# How a helical minibinder sat on KdsC, side chain by side chain

The starting design was a 67-residue minibinder, two helices joined by a loop, set against 3-deoxy-D-manno-octulosonate 8-phosphate phosphatase KdsC. All structures and binding effects here were computed, and none was measured.

Target sequence: MPALSFPPELLLKAQGGAQGLKAAIFDVDGVLTDGRIYIGADGESVKAFSTLDGHGLKLLRQAGIEPVVITGRDSPAVRRRVADLGLAEAVYGVHDKLAAAAALLARRGWAWDELAAIGDDWPDLPLLVRAGFACAPANAHVEVKAVAQHVTTASGGHGAAREFCDLLLVACGRYEALLRGHLTSLDTA

Starting binder: DEEEEFEREQKKLYREFRRAMRPIRRSKDGNSDDGDVRMYFLKRQYRRQMQDLEERMRRAEERRRRR

This is the structural model for those sequences.
Amino acid sequence: MPALSFPPELLLKAQGGAQGLKAAIFDVDGVLTDGRIYIGADGESVKAFSTLDGHGLKLLRQAGIEPVVITGRDSPAVRRRVADLGLAEAVYGVHDKLAAAAALLARRGWAWDELAAIGDDWPDLPLLVRAGFACAPANAHVEVKAVAQHVTTASGGHGAAREFCDLLLVACGRYEALLRGHLTSLDTA
Amino acid sequence: DEEEEFEREQKKLYREFRRAMRPIRRSKDGNSDDGDVRMYFLKRQYRRQMQDLEERMRRAEERRRRR
Repeated sequence: MPALSFPPELLLKAQGGAQGLKAAIFDVDGVLTDGRIYIGADGESVKAFSTLDGHGLKLLRQAGIEPVVITGRDSPAVRRRVADLGLAEAVYGVHDKLAAAAALLARRGWAWDELAAIGDDWPDLPLLVRAGFACAPANAHVEVKAVAQHVTTASGGHGAAREFCDLLLVACGRYEALLRGHLTSLDTA
Repeated sequence: DEEEEFEREQKKLYREFRRAMRPIRRSKDGNSDDGDVRMYFLKRQYRRQMQDLEERMRRAEERRRRR
């Protein structure tokens, strides 16, 4: 991996424990998807998700970083995807993402500097300015990129969320062990 | 060496940023429109400072490779 420009305190927090990252918050449209919505006569028809992104979210959870979805739309496709991935934390149809995140932090006992977040548009800014680590996909609005500590090479729906997950796994020291586990057959050590 | 100085400067910028942000987050007006705007510009400034630092390090690496 090329050297990453992480803040030193983020690297220490990302290694787990009481001072590590506890959760990563994902927007859906423009992050887990390419930001296009497909609208038919009866409303939103489908959403397309990347399987690489899905695996990234599962790997984060294995590493002790809870993946969280907070989305402004209440989409049946998103609810189905969240369920298929087995995510424990998701909030749908939210007009005020800050209030939703604050409620989650209070319920789980998490601090803002224990969160990472990835978002692509202005509604994500209240989270991104407060999070301990803020990320934006390549397709993000310029004002969002301006506060991101990392801008992914990949665009939303095309691996941006996976890139973000991989970055967090490297920073927390879990990446190599997880990769090695997938290389060994039938859990051989 | 240059990488150690770079890391020290990164840590300093981050600590200064966090110190500047803390009073705004803890203010009774911290969730007001003014507080949100102040947080945005502080983080934007911090991010720009970090980008400038990264660019200086990148140029230093290029000079070493050419010599």

On binder helix 1, Gln10 and Tyr14 rested against the target's Pro8 and Glu9, Arg18 paired with Asp113, and Arg25 met Arg130. On helix 2, Asp36 and Met39 also engaged target Arg130, while Tyr40 lay across Leu125, Val129 and Val147 and hydrogen-bonded to Glu143. Binder Lys43, Arg44 and Arg47 reached the target's Leu128 backbone, Glu143 and Ala148 backbone, respectively. Each design below was made from, and compared with, the best one up to that point, called the template.

## The surface around target Arg130 and Val129

With Arg25Leu and Leu53Ile, the binder was predicted to bind more tightly, and this became the template. Binder Arg25 had hydrogen-bonded to the backbone of target Arg130, placing two positive side chains close together. Leucine gave up that bond but still leaned on Arg130, so charge relief may have helped. Position 53 stayed off the target, and binder Arg47 gained a salt bridge to Glu9. Neither replacement was tested alone.

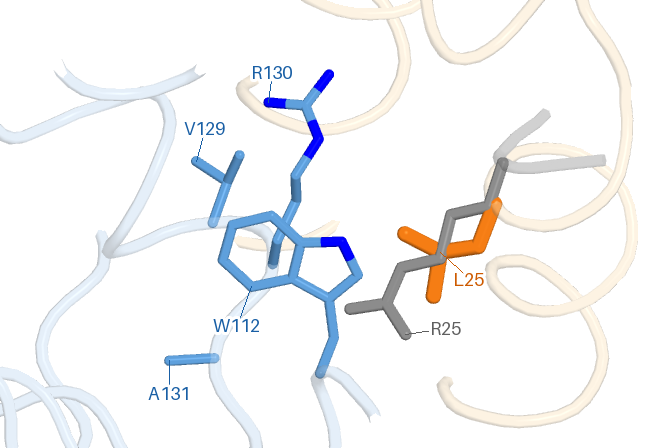
Arg25Leu beside target Trp112, Val129 and Arg130, with the old side chain gray, the new one orange and target residues blue. The close-ups each come from a single predicted structure, whose polar contacts are dashed; the text follows the consensus of the predictions, so the two can differ.

With Tyr40Ile and Lys43Phe, the modelled complex seemed far more loosely bound, and the template stayed. The binder could no longer be placed reliably, leaving only the old contacts to reason from. Tyr40 had combined hydrophobic contact with a hydrogen bond to target Glu143, and Lys43 had bonded to Gln149 and nearby backbone. Neither new side chain could supply those bonds.

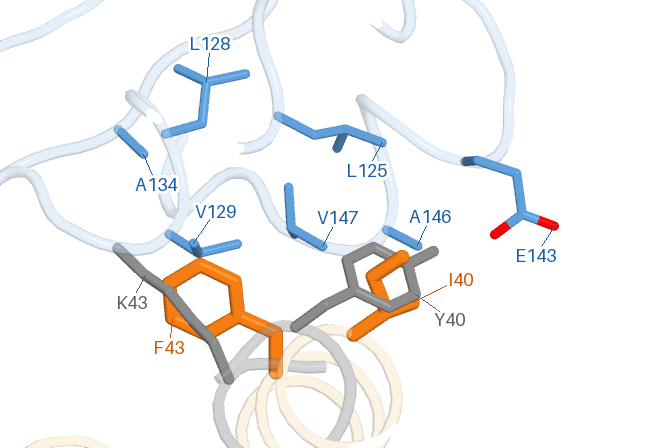
Tyr40Ile and Lys43Phe with target Leu125, Val129, Glu143 and Val147.

For Met21Lys, Met39Leu and Glu54Met, the predicted binding outlook was positive, and all three entered the template. Binder Met21 had only grazed target Val129, whereas lysine lay along Arg130 and hydrogen-bonded to the backbone of Arg130 and Ala131. Exposed carbonyls are natural partners for its amino group. Leu39 kept methionine's contacts with Val129 and Arg130, and Met54 reached Pro8, a nonpolar surface that glutamate had left unused. Any of these could have contributed.

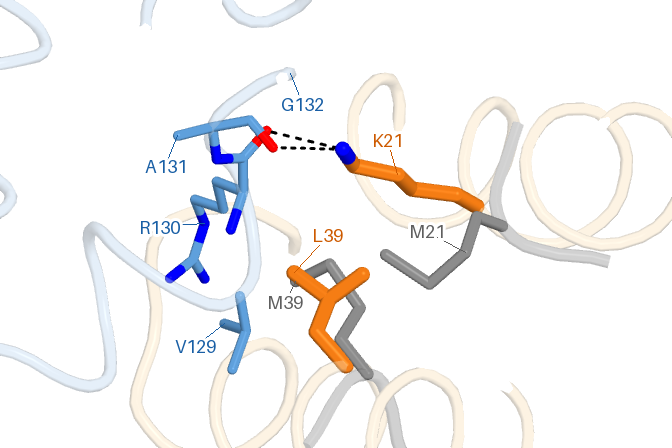
Met21Lys and Met39Leu near target Val129, Arg130 and Ala131.

## The Ala146 to Gln149 stretch and the connecting loop

With Arg18Lys, Arg47Asn and Met50Phe, the binder was expected to bind less avidly, so none was kept. Lys18 hardly reached target Asp113, where arginine had made a salt bridge. Asn47 bonded to the backbone from Ala146 to Ala148, but lost the Glu9 salt bridge and the contact with Gln149. Phe50 lay against Leu12 and Lys13 instead of Pro8. Shortening both arginines may have cost more than the new contacts returned.

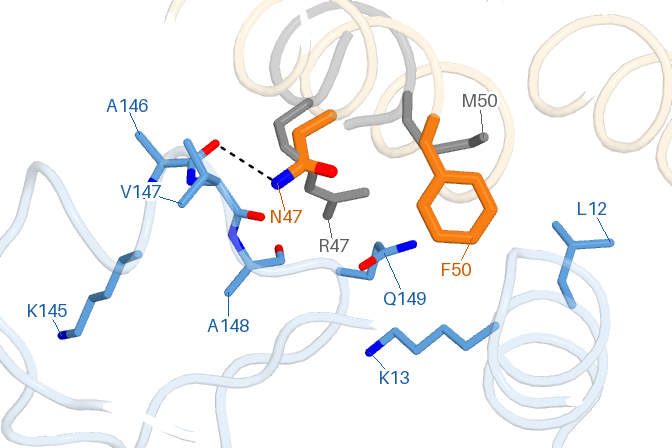
Arg47Asn and Met50Phe with target Leu12, Lys13 and Ala146 to Gln149.

The variant with Asn31Leu and Leu42Ile was predicted to bind about as tightly as the template, which was retained. In the binder's loop, Leu31 added target Ala102 to the existing Leu98 contact, while position 42 remained off the interface. Binder Lys21 traded some of its contact with Arg130 and Ala131 for a salt bridge to Asp113. The extra hydrophobic contact brought no evident net gain.

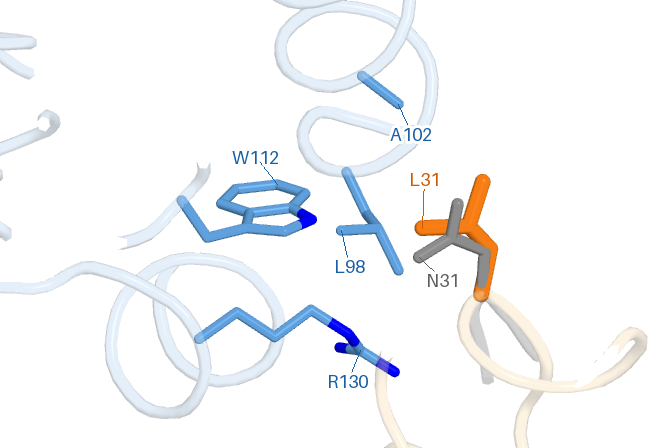
Asn31Leu near target Leu98 and Ala102.

## Target Glu143 and the binder's tail

Grafting Tyr14Ala, Tyr40Phe and Arg44Gln onto the template greatly loosened its predicted grip, and the design was dropped. No dependable binding position emerged. Alanine removed the ring that had covered target Glu9 and Leu12. Phe40 lacked the hydroxyl that had bonded to Glu143, and Gln44 lacked the charge that had paired with it. Losing both partners of Glu143 was a plausible cause, though inseparable from the loss of Tyr14.

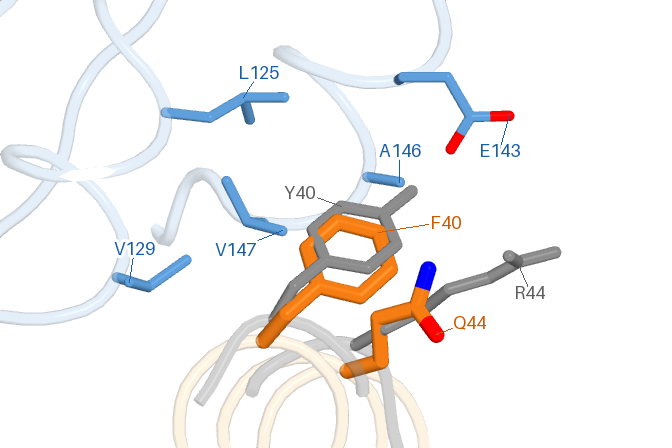
Tyr40Phe and Arg44Gln around target Val129, Glu143 and Ala146.

With Glu61Ser and Arg65Met, the binder appeared in the prediction to bind about as tightly as before, and the template stood. Both positions lay near the end of binder helix 2 and had no lasting contact with the target before or after, which probably explained why removing their charges mattered so little.

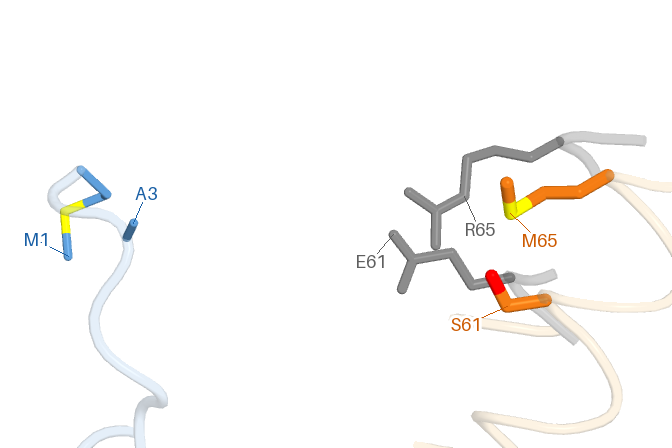
Glu61Ser and Arg65Met with target Met1 and Ala3.

With Arg47Asn and Glu61Ile, the computed complex seemed more loosely bound, and the pair was rejected. Position 61 stayed clear of the target and had already tolerated serine, which pointed to position 47. Asparagine again bonded to the target backbone but missed Glu9 and Gln149. Arginine's length and charge apparently mattered because they let it span two separate parts of the target.

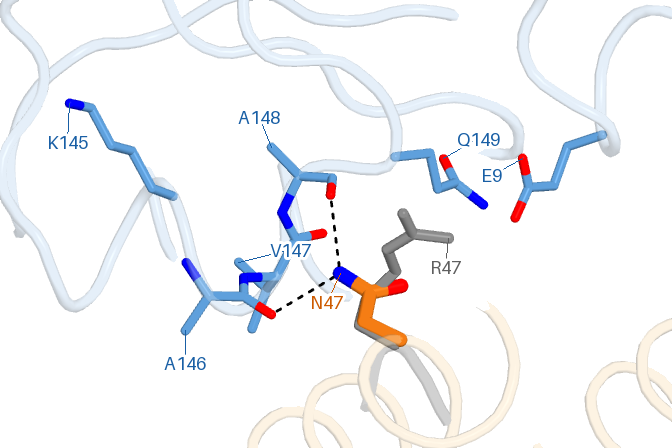
Arg47Asn with target Glu9 and Ala146 to Gln149.

## The backbone from Leu128 to Gly132 and the target's first helix

For Lys43Glu and Arg65Trp, the predicted outlook was strongly negative, so the template was unchanged. Glu43 still touched target Val147 and bonded to Gln149, but lost Val129 and the bond to the Leu128 backbone. A carboxylate cannot donate a hydrogen bond to a carbonyl, and its negative charge may have been unwelcome there. Trp65 did not engage the target, making position 43 the likelier cause.

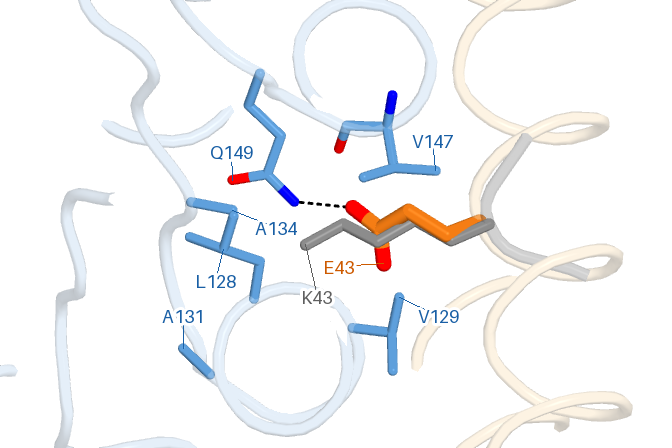
Lys43Glu among target Leu128, Val129, Val147 and Gln149.

With Tyr14Asn and Lys21Trp, the binder was expected to hold the target less avidly, and neither went forward. Asn14 kept target Leu12 but lost Glu9. Trp21 spread over Asp113 and Arg130 to Gly132, and bonded to the Val129 backbone in place of lysine's bonds. Meanwhile, binder Arg22 took over Asp113 from Arg18, and the binder lost contact with Leu98 and Pro126. The bulky ring may have disturbed its neighbors' fit.

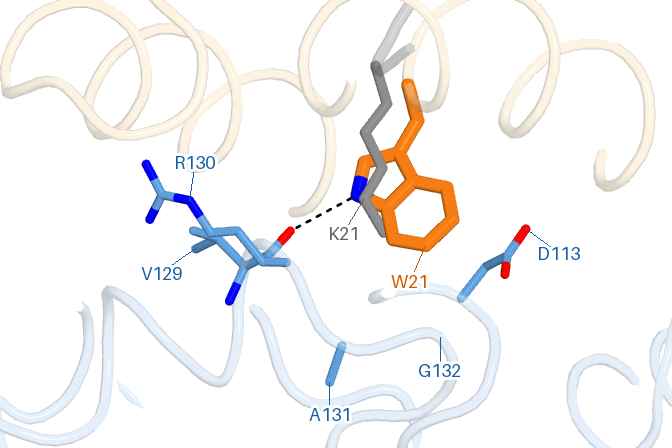
Lys21Trp against target Asp113 and Val129 to Gly132.

The variant with Lys21Leu and Lys43Arg was predicted to bind far less tightly than the template and was set aside. Leu21 could not replace lysine's backbone bonds and only brushed target Val129. Arg43 added backbone bonds to Val129 and Ala131, yet the binder lost Leu98, Pro126 and the Arg47 salt bridge to Glu9. Either the missing amino group at 21 or crowding at 43 could have been responsible.

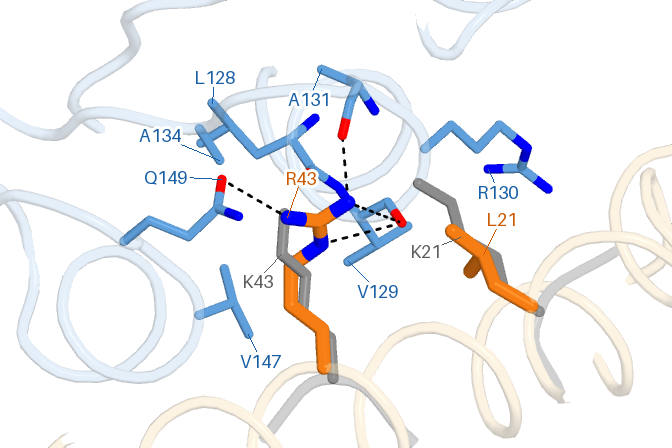
Lys21Leu and Lys43Arg with target Leu128 to Ala131, Val147 and Gln149.

Adding Tyr14Asn and Tyr46Phe sharply weakened the modelled grip, and the template was kept. Both binder tyrosines had rested on target Glu9, with Tyr46 also hydrogen-bonding to it. Without them the binder shifted, bringing Asn14 to Gly16 and Phe46 to Gln149, while Gln10 left Pro8. The tyrosines probably helped hold this end in register.

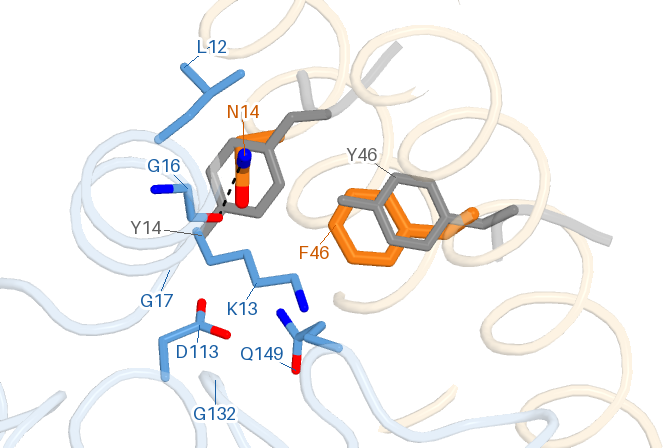
Tyr14Asn and Tyr46Phe with target Leu12, Gly16 and Gln149.

## The binder's loop and the face of helix 2

With Gly30Arg and Leu39Met, the binder was predicted to bind far less tightly, and the design was discarded. It had no reliable placement on the target. Methionine at 39 had been compatible with the starting interface, so suspicion fell on the loop. The backbone of binder Gly30 had hydrogen-bonded to target Arg130. Arginine there may have restricted the turn or been repelled by the like charge.

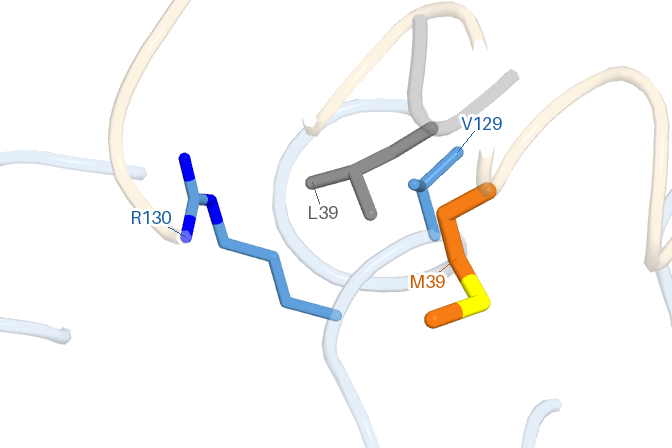
Leu39Met beside target Val129 and Arg130.

With Tyr40Trp and Arg44Met, the predicted complex seemed much looser, leaving the template in place. Again the binding position was uncertain. Tryptophan was bulkier than the tyrosine that had fitted against target Leu125, Val129 and Val147, and lacked its hydroxyl. Methionine could not keep arginine's salt bridge to Glu143. As before, both of that glutamate's partners had changed together.

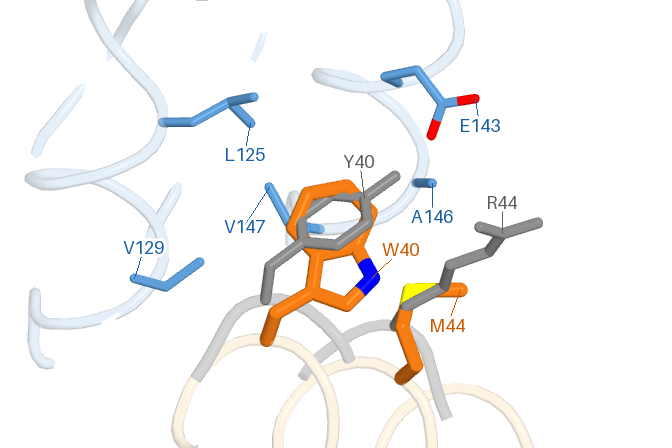
Tyr40Trp and Arg44Met with target Leu125, Val129, Glu143 and Val147.

For Asp36Thr and Lys43Ser, the computed outlook was positive, and the pair formed the new template. Thr36 stayed against target Pro126 and exchanged a salt bridge with Arg130 for a hydrogen bond. Ser43 touched only Val147, giving up lysine's bonds to Leu128 and Gln149, which were evidently dispensable here. Binder Lys21 gained a bond to the Val129 backbone, and the Ser32 backbone bonded to Arg130. A small, neutral residue at 43 may have let the binder settle where Phe, Glu and Arg had not, though Thr36 could have contributed too.

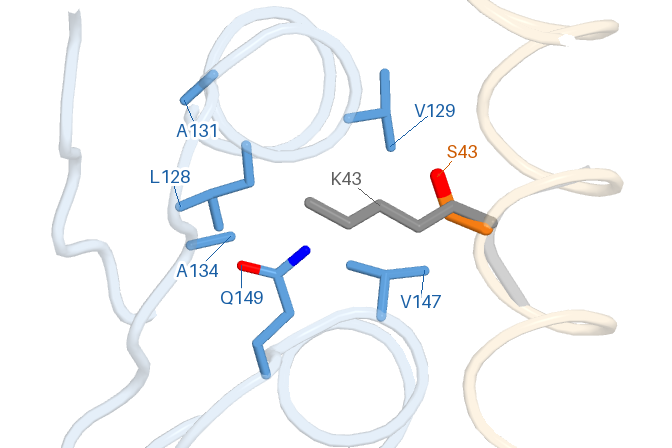
Lys43Ser with target Leu128, Val129, Val147 and Gln149.

## The edge of helix 1 at target Leu12

With Lys11Glu and Arg15Ala, the binder was expected to bind much as before, so neither was adopted. Binder Glu11 rested on target Leu12 as lysine had, suggesting that the contact depended on the side chain's carbon stem more than its charge. Position 15 had no persistent contact either way. Binder Arg18 came near the like-charged target Lys13 without an evident net penalty.

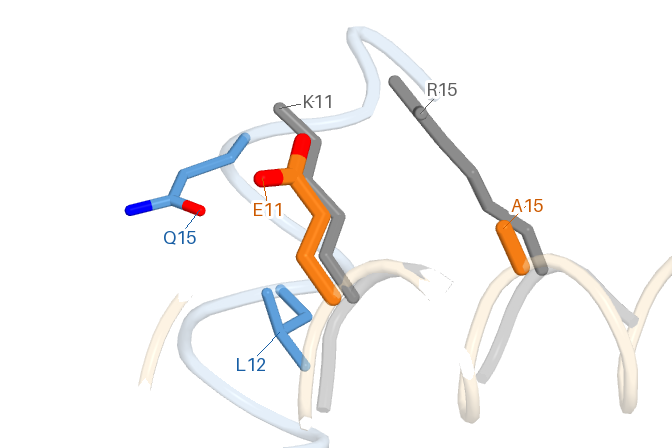
Lys11Glu and Arg15Ala near target Leu12 and Gln15.

## The whole interface

The best design carried Met21Lys, Arg25Leu, Asp36Thr, Met39Leu, Lys43Ser, Leu53Ile and Glu54Met. It was predicted to bind far better than the start, with a confidently modelled interface.

Final binder: DEEEEFEREQKKLYREFRRAKRPILRSKDGNSDDGTVRLYFLSRQYRRQMQDIMERMRRAEERRRRR

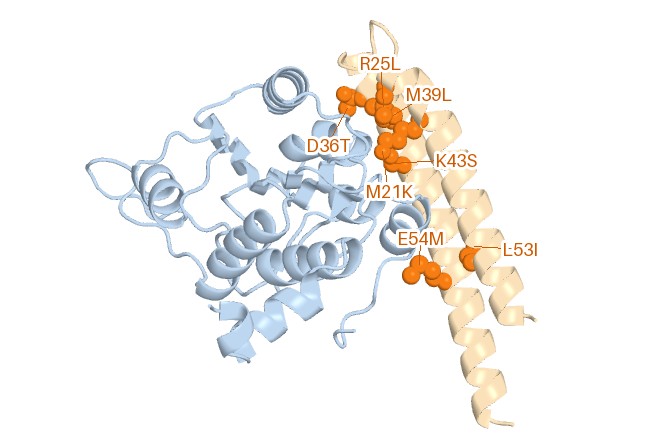
The final complex, with the target pale blue, the binder pale orange and side chains that differ from the start as orange spheres.

Replacements were always made in groups, so preferences at single positions remained inferences. The predictions favored keeping binder Tyr40 on the target's Leu125, Val129 and Val147 patch, with its hydroxyl and Arg44 both meeting Glu143. They also favored a long, positive Arg47 spanning Glu9 and Ala146 to Gln149, tyrosines at 14 and 46 against Glu9, and Arg18 at Asp113.

Around target Arg130, the preferred binder had Lys21 donating hydrogen bonds to backbone, leucines at 25 and 39, threonine at 36 and glycine at 30. A small serine suited position 43, and methionines at 50 and 54 covered Pro8.

The predictions disfavored designs that replaced the interface tyrosines, shortened Arg47, stripped Glu143 of its partners, made position 21 hydrophobic, or put arginine at 30 or a bulky or acidic residue at 43. The replacements in the neutral designs, at binder positions 11, 15, 31, 42, 61 and 65, offered little predicted gain or loss.